Substitutions in a minibinder against a bacterial peptidase M15A domain protein

The target is a bacterial Peptidase M15A C-terminal domain-containing protein.

Target sequence: MNILKFCALVITLRAKWPFSVTSWGRTVKHNKDVGGVEGSDHLMWLGMDVILEPMEKNLDFEKDAGKIGLTALFENDHYHLQINRI

Starting binder sequence: QSEMEILKALILSIVELSPDGDIEAVDEEDLPPRQRRLFRRLRRMYRESPEGFQRYIAREMLAFLNSNQ

Every structure and outcome described here comes from computational prediction, and none has been measured in an experiment.

1. The first step makes Gly21Phe and Leu62Phe in the starting binder. Gly21, in a loop, forms a backbone hydrogen bond to target Asn2, while Leu62 in helix 3 rests on target Val21 and Trp24. The variant comes out behind in the prediction. Phe62 additionally reaches target Thr22 and Ser23, and Phe21 meets target Lys5, but the loop loses its hydrogen bonds to target Asn2 and Lys5. Replacing the flexible glycine may distort the loop, although either substitution could be responsible.

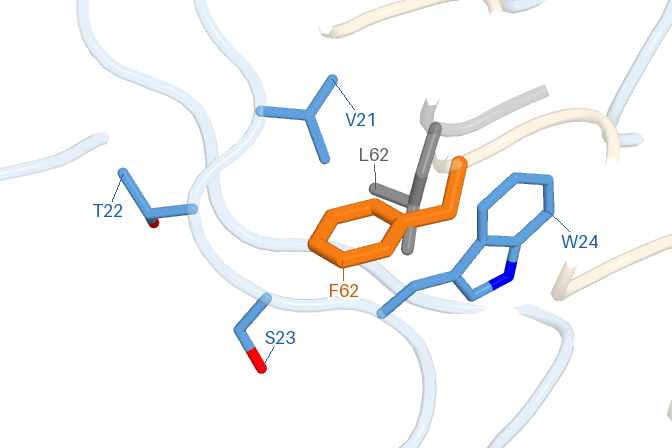
Leu62Phe, with the old side chain in gray, the new one in orange, and target Val21, Thr22, Ser23 and Trp24 in blue. Each close-up shows one of several predicted models, with close polar atoms joined by dashes; only those that persist from model to model count as bonds in the text.

2. Lys8Arg changes a helix 1 residue lying against target Ile11, and Phe64Tyr a helix 3 residue that grazes target Arg14. The prediction is essentially unchanged, so the starting sequence remains the working design. Arg8 keeps the lysine's contact, presumably through its similar aliphatic stem, while Tyr64 has no lasting contact with the target.

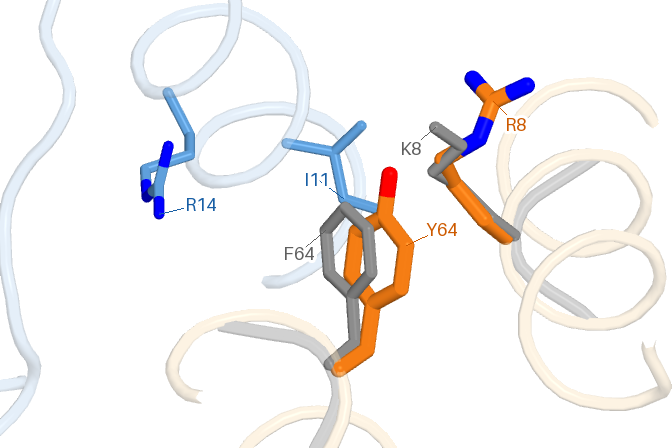
Lys8Arg and Phe64Tyr beside target Ile11 and Arg14.

3. Lys8Leu is paired with Met61Tyr. Lys8 touches target Ile11, and Met61 in helix 3 lies among target Cys7, Ile11 and Trp24. The modelled interface deteriorates sharply. The binder can no longer be placed reliably, so its new contacts are unknown. A rigid aromatic ring may not fit where the flexible methionine does, though its effect is not isolated.

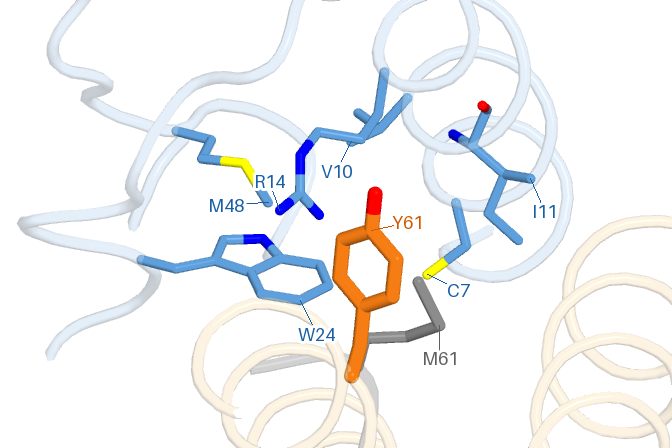
Met61Tyr laid onto the earlier design's pose, among target Cys7, Val10, Ile11, Arg14, Trp24 and Met48.

4. Gln54Ser and Leu62Thr both fall in helix 3, where Gln54 contacts target Ile3 and Trp45, and Leu62 contacts target Val21 and Trp24. The pair comes out ahead in the prediction and enters the working design. Of those partners, Ser54 keeps only Trp45 and Thr62 only Val21. Binder Phe53 gains target Ile3, and binder Ile11 moves from target Ala8 to Leu4, suggesting that smaller side chains let the helices settle more favorably.

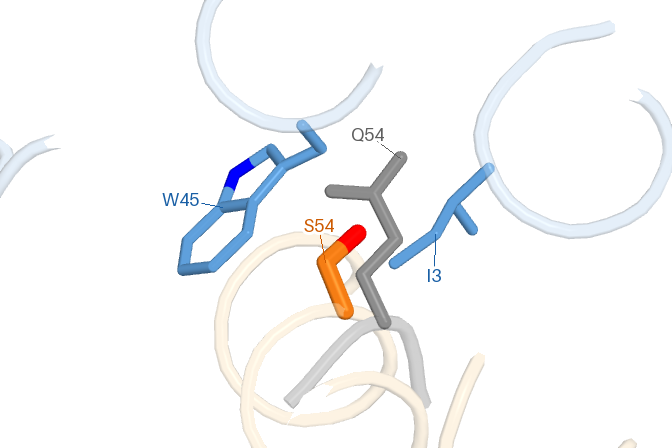
Gln54Ser beside target Ile3 and Trp45.

5. Asp20Trp replaces a loop residue that skims target Asn2 and Lys5, while Ala58Ile enlarges a helix 3 residue facing target Trp24 and Trp45. Together they are expected to hurt. Trp20 stays peripheral and Ile58 adds target Ile3, but binder Ile11 and Phe53 lose the contacts gained in step 4. The branched side chain at position 58 may prop the helix away from the tryptophans.

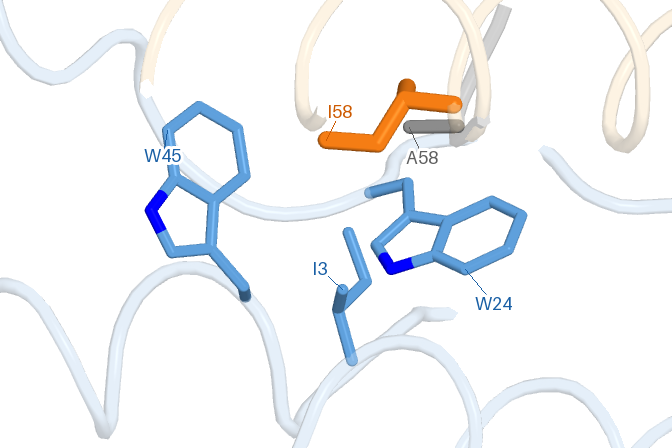
Ala58Ile with target Ile3, Trp24 and Trp45.

6. This step combines Ser54Asp and Ile57Thr in helix 3. Ser54 touches target Trp45, and Ile57 covers target Ile3 and Leu4. The modelled interface deteriorates. Asp54 adds target Ile3, whereas Thr57 lets go of target Leu4. A likely cost is the placement of a charge and a hydroxyl group against a nonpolar patch, which offers them little in exchange for lost water.

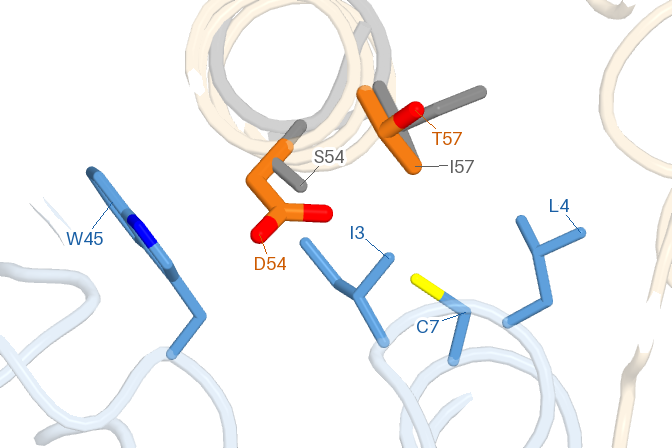
Ile57Thr and Ser54Asp near target Ile3, Leu4, Cys7 and Trp45.

7. Ala58Leu and Met61Asn alter neighboring turns of helix 3. Ala58 sits against target Trp24 and Trp45, and Met61 against target Cys7, Ile11 and Trp24. The prediction puts this variant far behind. Leu58 spreads onto target Ile3 and Phe6, while Asn61 retains only target Cys7. Crowding at position 58 and lost hydrophobic cover at position 61 are both plausible causes.

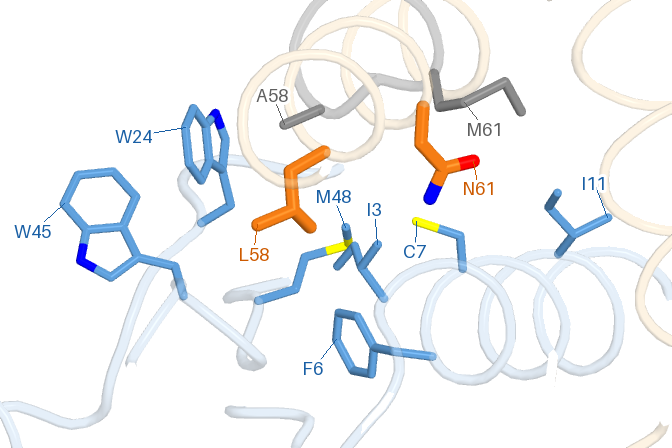
Ala58Leu and Met61Asn among target Ile3, Phe6, Cys7, Ile11, Trp24, Trp45 and Met48.

8. Ile11Leu accompanies the reversion Ser54Gln. Binder Ile11, in helix 1, contacts target Leu4 and Cys7, and Ser54 contacts target Trp45. The combination is expected to hurt considerably. Leu11 loses target Leu4, and Gln54 regains target Ile3 as binder Phe53 loses it. This undoes part of the step 4 rearrangement and suggests that side-chain shape matters here as well as hydrophobicity.

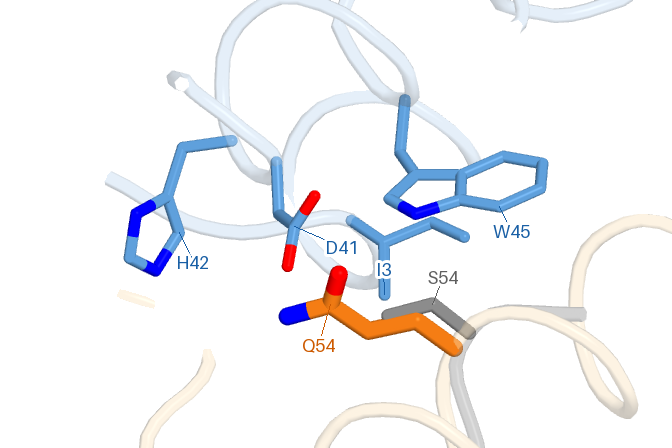
Ser54Gln near target Ile3, Asp41, His42 and Trp45.

9. Met4Arg and Lys8Arg place two arginines in helix 1, where Met4 has no persistent target contact and Lys8 leans on target Ile11. The modelled interface improves, and both are carried forward. Arg4 still lacks a steady partner and Arg8 keeps the same one, so the contacts do not explain the gain. The neutral result with Lys8Arg in step 2 hints at a role for Arg4, but that comparison involves other differences.

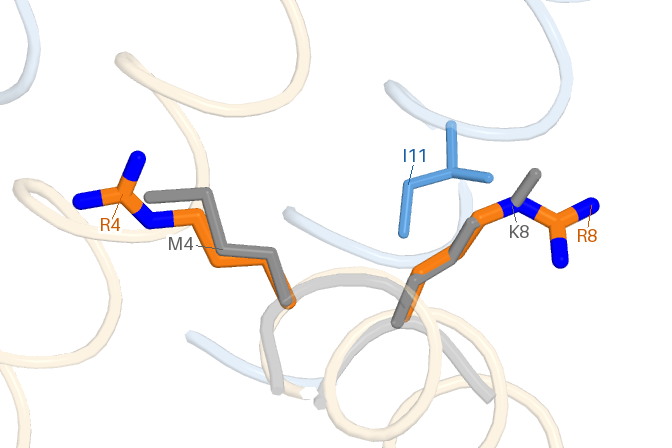
Lys8Arg and Met4Arg, shown with target Ile11.

10. Leu12Phe and Leu65Ile are made together. Leu12 in helix 1 touches target Ala8 and Ile11; Leu65 in helix 3 touches target Arg14 and Val21, with a backbone hydrogen bond to the arginine. The variant comes out ahead in the prediction and becomes the working design. Both new residues keep these interactions, and Ile65 adds target Ile11 as binder Met61 releases it. The two helices may now enclose that target residue more snugly, though neither substitution can be credited alone.

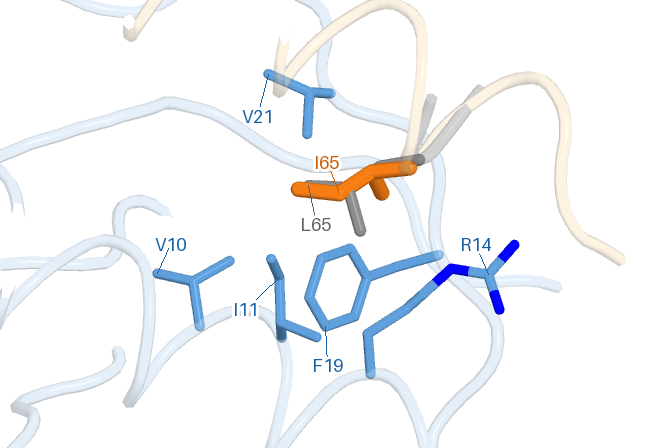
Leu65Ile among target Val10, Ile11, Arg14, Phe19 and Val21.

11. Asp20Glu lengthens a loop residue that brushes target Met1, Asn2 and Lys5, and Pro33Arg changes a helix 2 residue with no regular target partner. The prediction hardly moves, and neither is kept. Glu20 makes the same glancing contacts and Arg33 gains none, consistent with both positions lying outside the core interface.

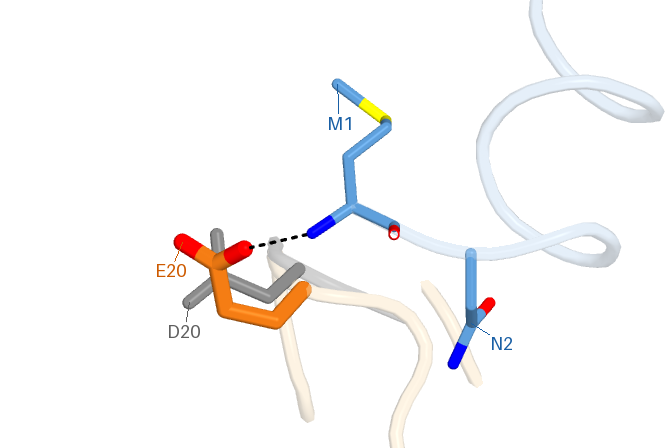
Asp20Glu beside target Met1 and Asn2.

12. Tyr46Ile is combined with Ile65Phe. Tyr46 in helix 2 only just reaches target Met1, while Ile65 contacts target Ile11, Arg14 and Val21. The modelled interface deteriorates. Ile46 has no steady contact, and Phe65 extends to target Val10 and Trp24. Elsewhere, binder Val15 loses target Leu4 and binder Glu51 loses target Trp45, so the larger ring may gain local contacts at the expense of the overall fit.

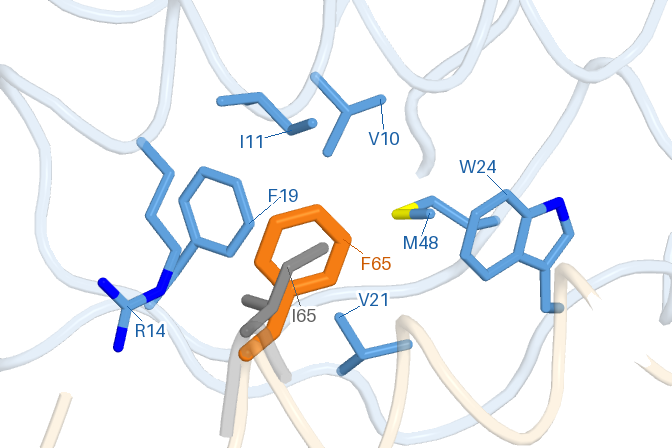
Ile65Phe among target Val10, Ile11, Arg14, Phe19, Val21, Trp24 and Met48.

13. Ser54Val and Phe64Val put two valines into helix 3, where Ser54 rests on target Trp45 and Phe64 lightly touches target Ile11. The pair falls behind in the prediction. Val54 adds target Ile3, Val64 has no stable contact, and binder Glu51 again parts from target Trp45. Branching may be awkward at position 54, and valine's modest helix propensity could matter at either site.

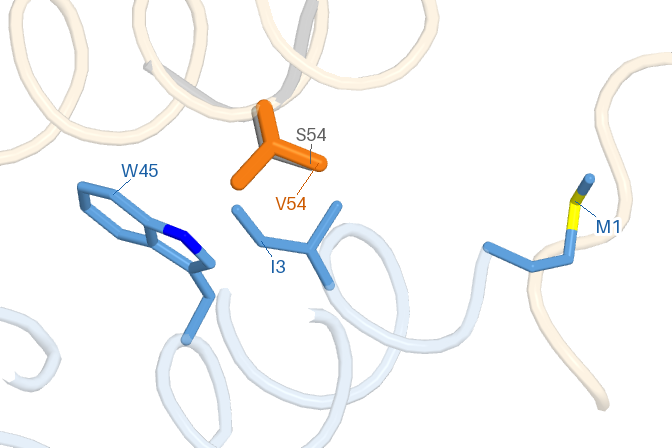
Ser54Val near target Met1, Ile3 and Trp45.

14. Arg8Ala shortens a side chain lying on target Ile11, and Glu51Trp replaces a helix 3 residue that both touches and hydrogen-bonds to target Trp45. The predicted outcome is level with the working design, which is retained. Ala8 keeps only a faint contact, and Trp51 lies against target Trp45 without the hydrogen bond. Either the lost interactions contribute little or aromatic packing compensates for them.

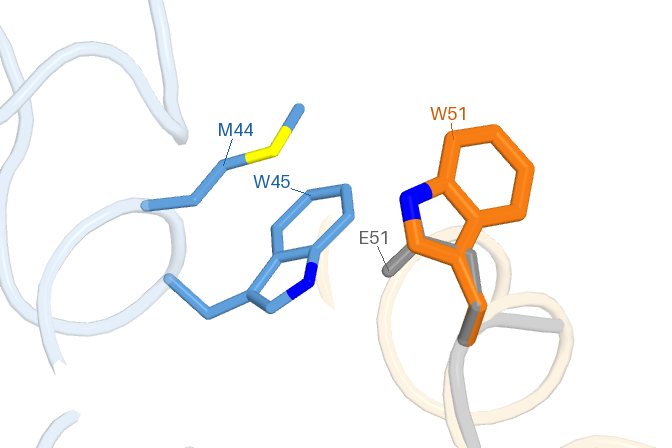
Glu51Trp beside target Met44 and Trp45.

15. Ser54Asn is tried with Asn68Pro. Ser54 contacts target Trp45, and Asn68, in the binder's tail, forms a backbone hydrogen bond to target Arg14. The modelled interface is about as good as before, and neither is adopted. Pro68 loses its hold on the target, while Asn54 adds target Ile3. Touching Ile3 from position 54 therefore seems insufficient to explain the setbacks in steps 6, 8 and 13.

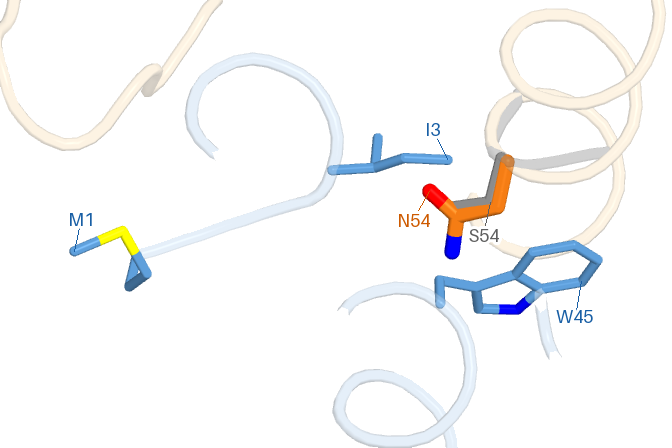
Ser54Asn near target Met1, Ile3 and Trp45.

16. Tyr46Gln changes the residue that grazes target Met1, and Phe53Tyr adds a hydroxyl to a helix 3 ring lying on target Ile3 and Leu4. No clear difference emerges in the prediction, so the working design stands. Gln46 has no steady partner, Tyr53 keeps only target Leu4, and binder Glu51 loses target Trp45. An aromatic ring on Leu4 may be enough at position 53.

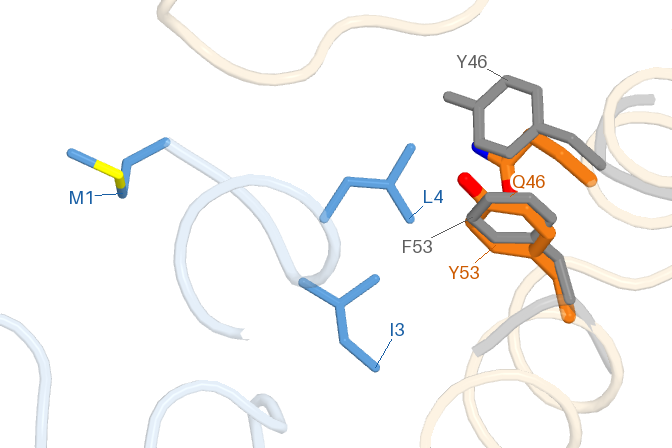
Phe53Tyr and Tyr46Gln with target Met1, Ile3 and Leu4.

17. Asp22Gln is paired with Asn66Ser. Asp22, in a loop, has no consistent target contact, whereas Asn66 in helix 3 touches target Ser20 and hydrogen-bonds to the backbone of target Val21. The modelled interface deteriorates severely. Gln22 skims target Asn2, Ser66 loses both interactions, and the binder shifts, separating its Arg8 from target Ile11 and its Glu51 from target Trp45. Serine is probably too short to anchor the helix to the target strand.

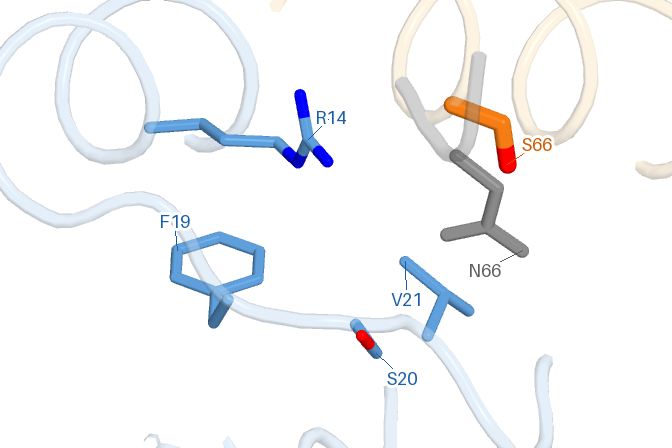
Asn66Ser near target Arg14, Phe19, Ser20 and Val21.

18. Pro19Gly alters a loop residue in marginal contact with target Lys5, and Ile57Phe enlarges the side chain covering target Ile3 and Leu4. These substitutions are expected to hurt. Phe57 adds target Cys7, but binder Ile11 and Val15 both lose target Leu4, and binder Phe53 loses target Ile3. The ring appears to displace its neighbors, and glycine may also loosen the loop.

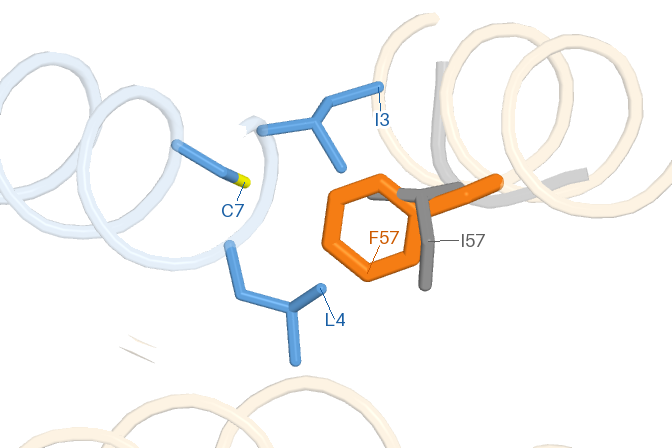
Ile57Phe against target Ile3, Leu4 and Cys7.

19. Pro19Ser and Ile23Ala change loop residues that lightly touch target Lys5 and Leu4, respectively. The prediction stays about the same, and neither is kept. Ser19 forms a backbone hydrogen bond to target Lys5 and Ala23 brushes target Met1, while binder Val15 loses target Leu4 and binder Phe53 loses target Ile3. The gains and losses may cancel.

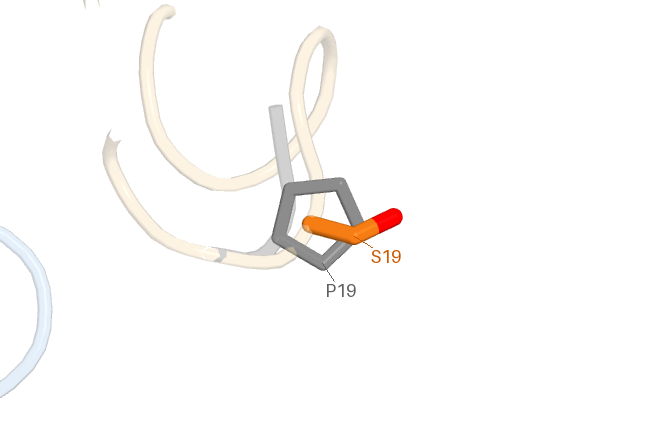
Pro19Ser, with no target residue near enough to be drawn.

The best design overall is the one reached in step 10, which carries Met4Arg, Lys8Arg, Leu12Phe, Gln54Ser, Leu62Thr and Leu65Ile. It comes out far ahead of the starting binder in the prediction, and its interface is modelled with confidence.

Final binder sequence: QSEREILRALIFSIVELSPDGDIEAVDEEDLPPRQRRLFRRLRRMYRESPEGFSRYIAREMTAFINSNQ

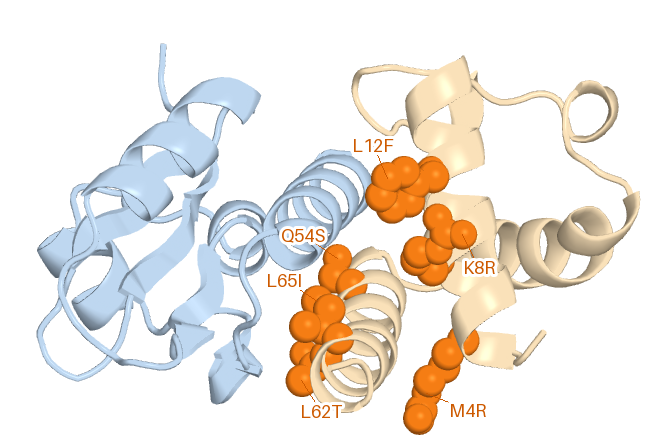
The whole final complex, with the target in pale blue, the binder in pale orange and the side chains that differ from the start as orange spheres.

The predictions favor a binder whose helices 1 and 3 cover the target's hydrophobic face with closely fitting side chains. Binder Ile11, Ile14, Val15, Phe53 and Ile57 gather around target Leu4, binder Phe12 and Ile65 flank target Ile11, and the flexible binder Met61 spans target Cys7 and Trp24. Compact binder residues are preferred opposite target Trp45, Trp24 and Val21: serine at 54, where asparagine is tolerated, alanine at 58 and threonine at 62. Among polar contacts, the bond from binder Asn66 to the backbone of target Val21 appears most valuable, whereas those from binder Glu51 and Asn68 seem dispensable.

Because the substitutions come in pairs, each of these preferences remains an inference. With that limit, the predictions argue against larger side chains at binder position 58, aromatic rings at 57, 61, 62 and 65, short polar residues at 57 and 61, leucine at 11, and shortening Asn66. Several variants that reach more target residues from one position still fall behind, so the favored side chain is one that fills its own site while leaving its neighbors' packing intact.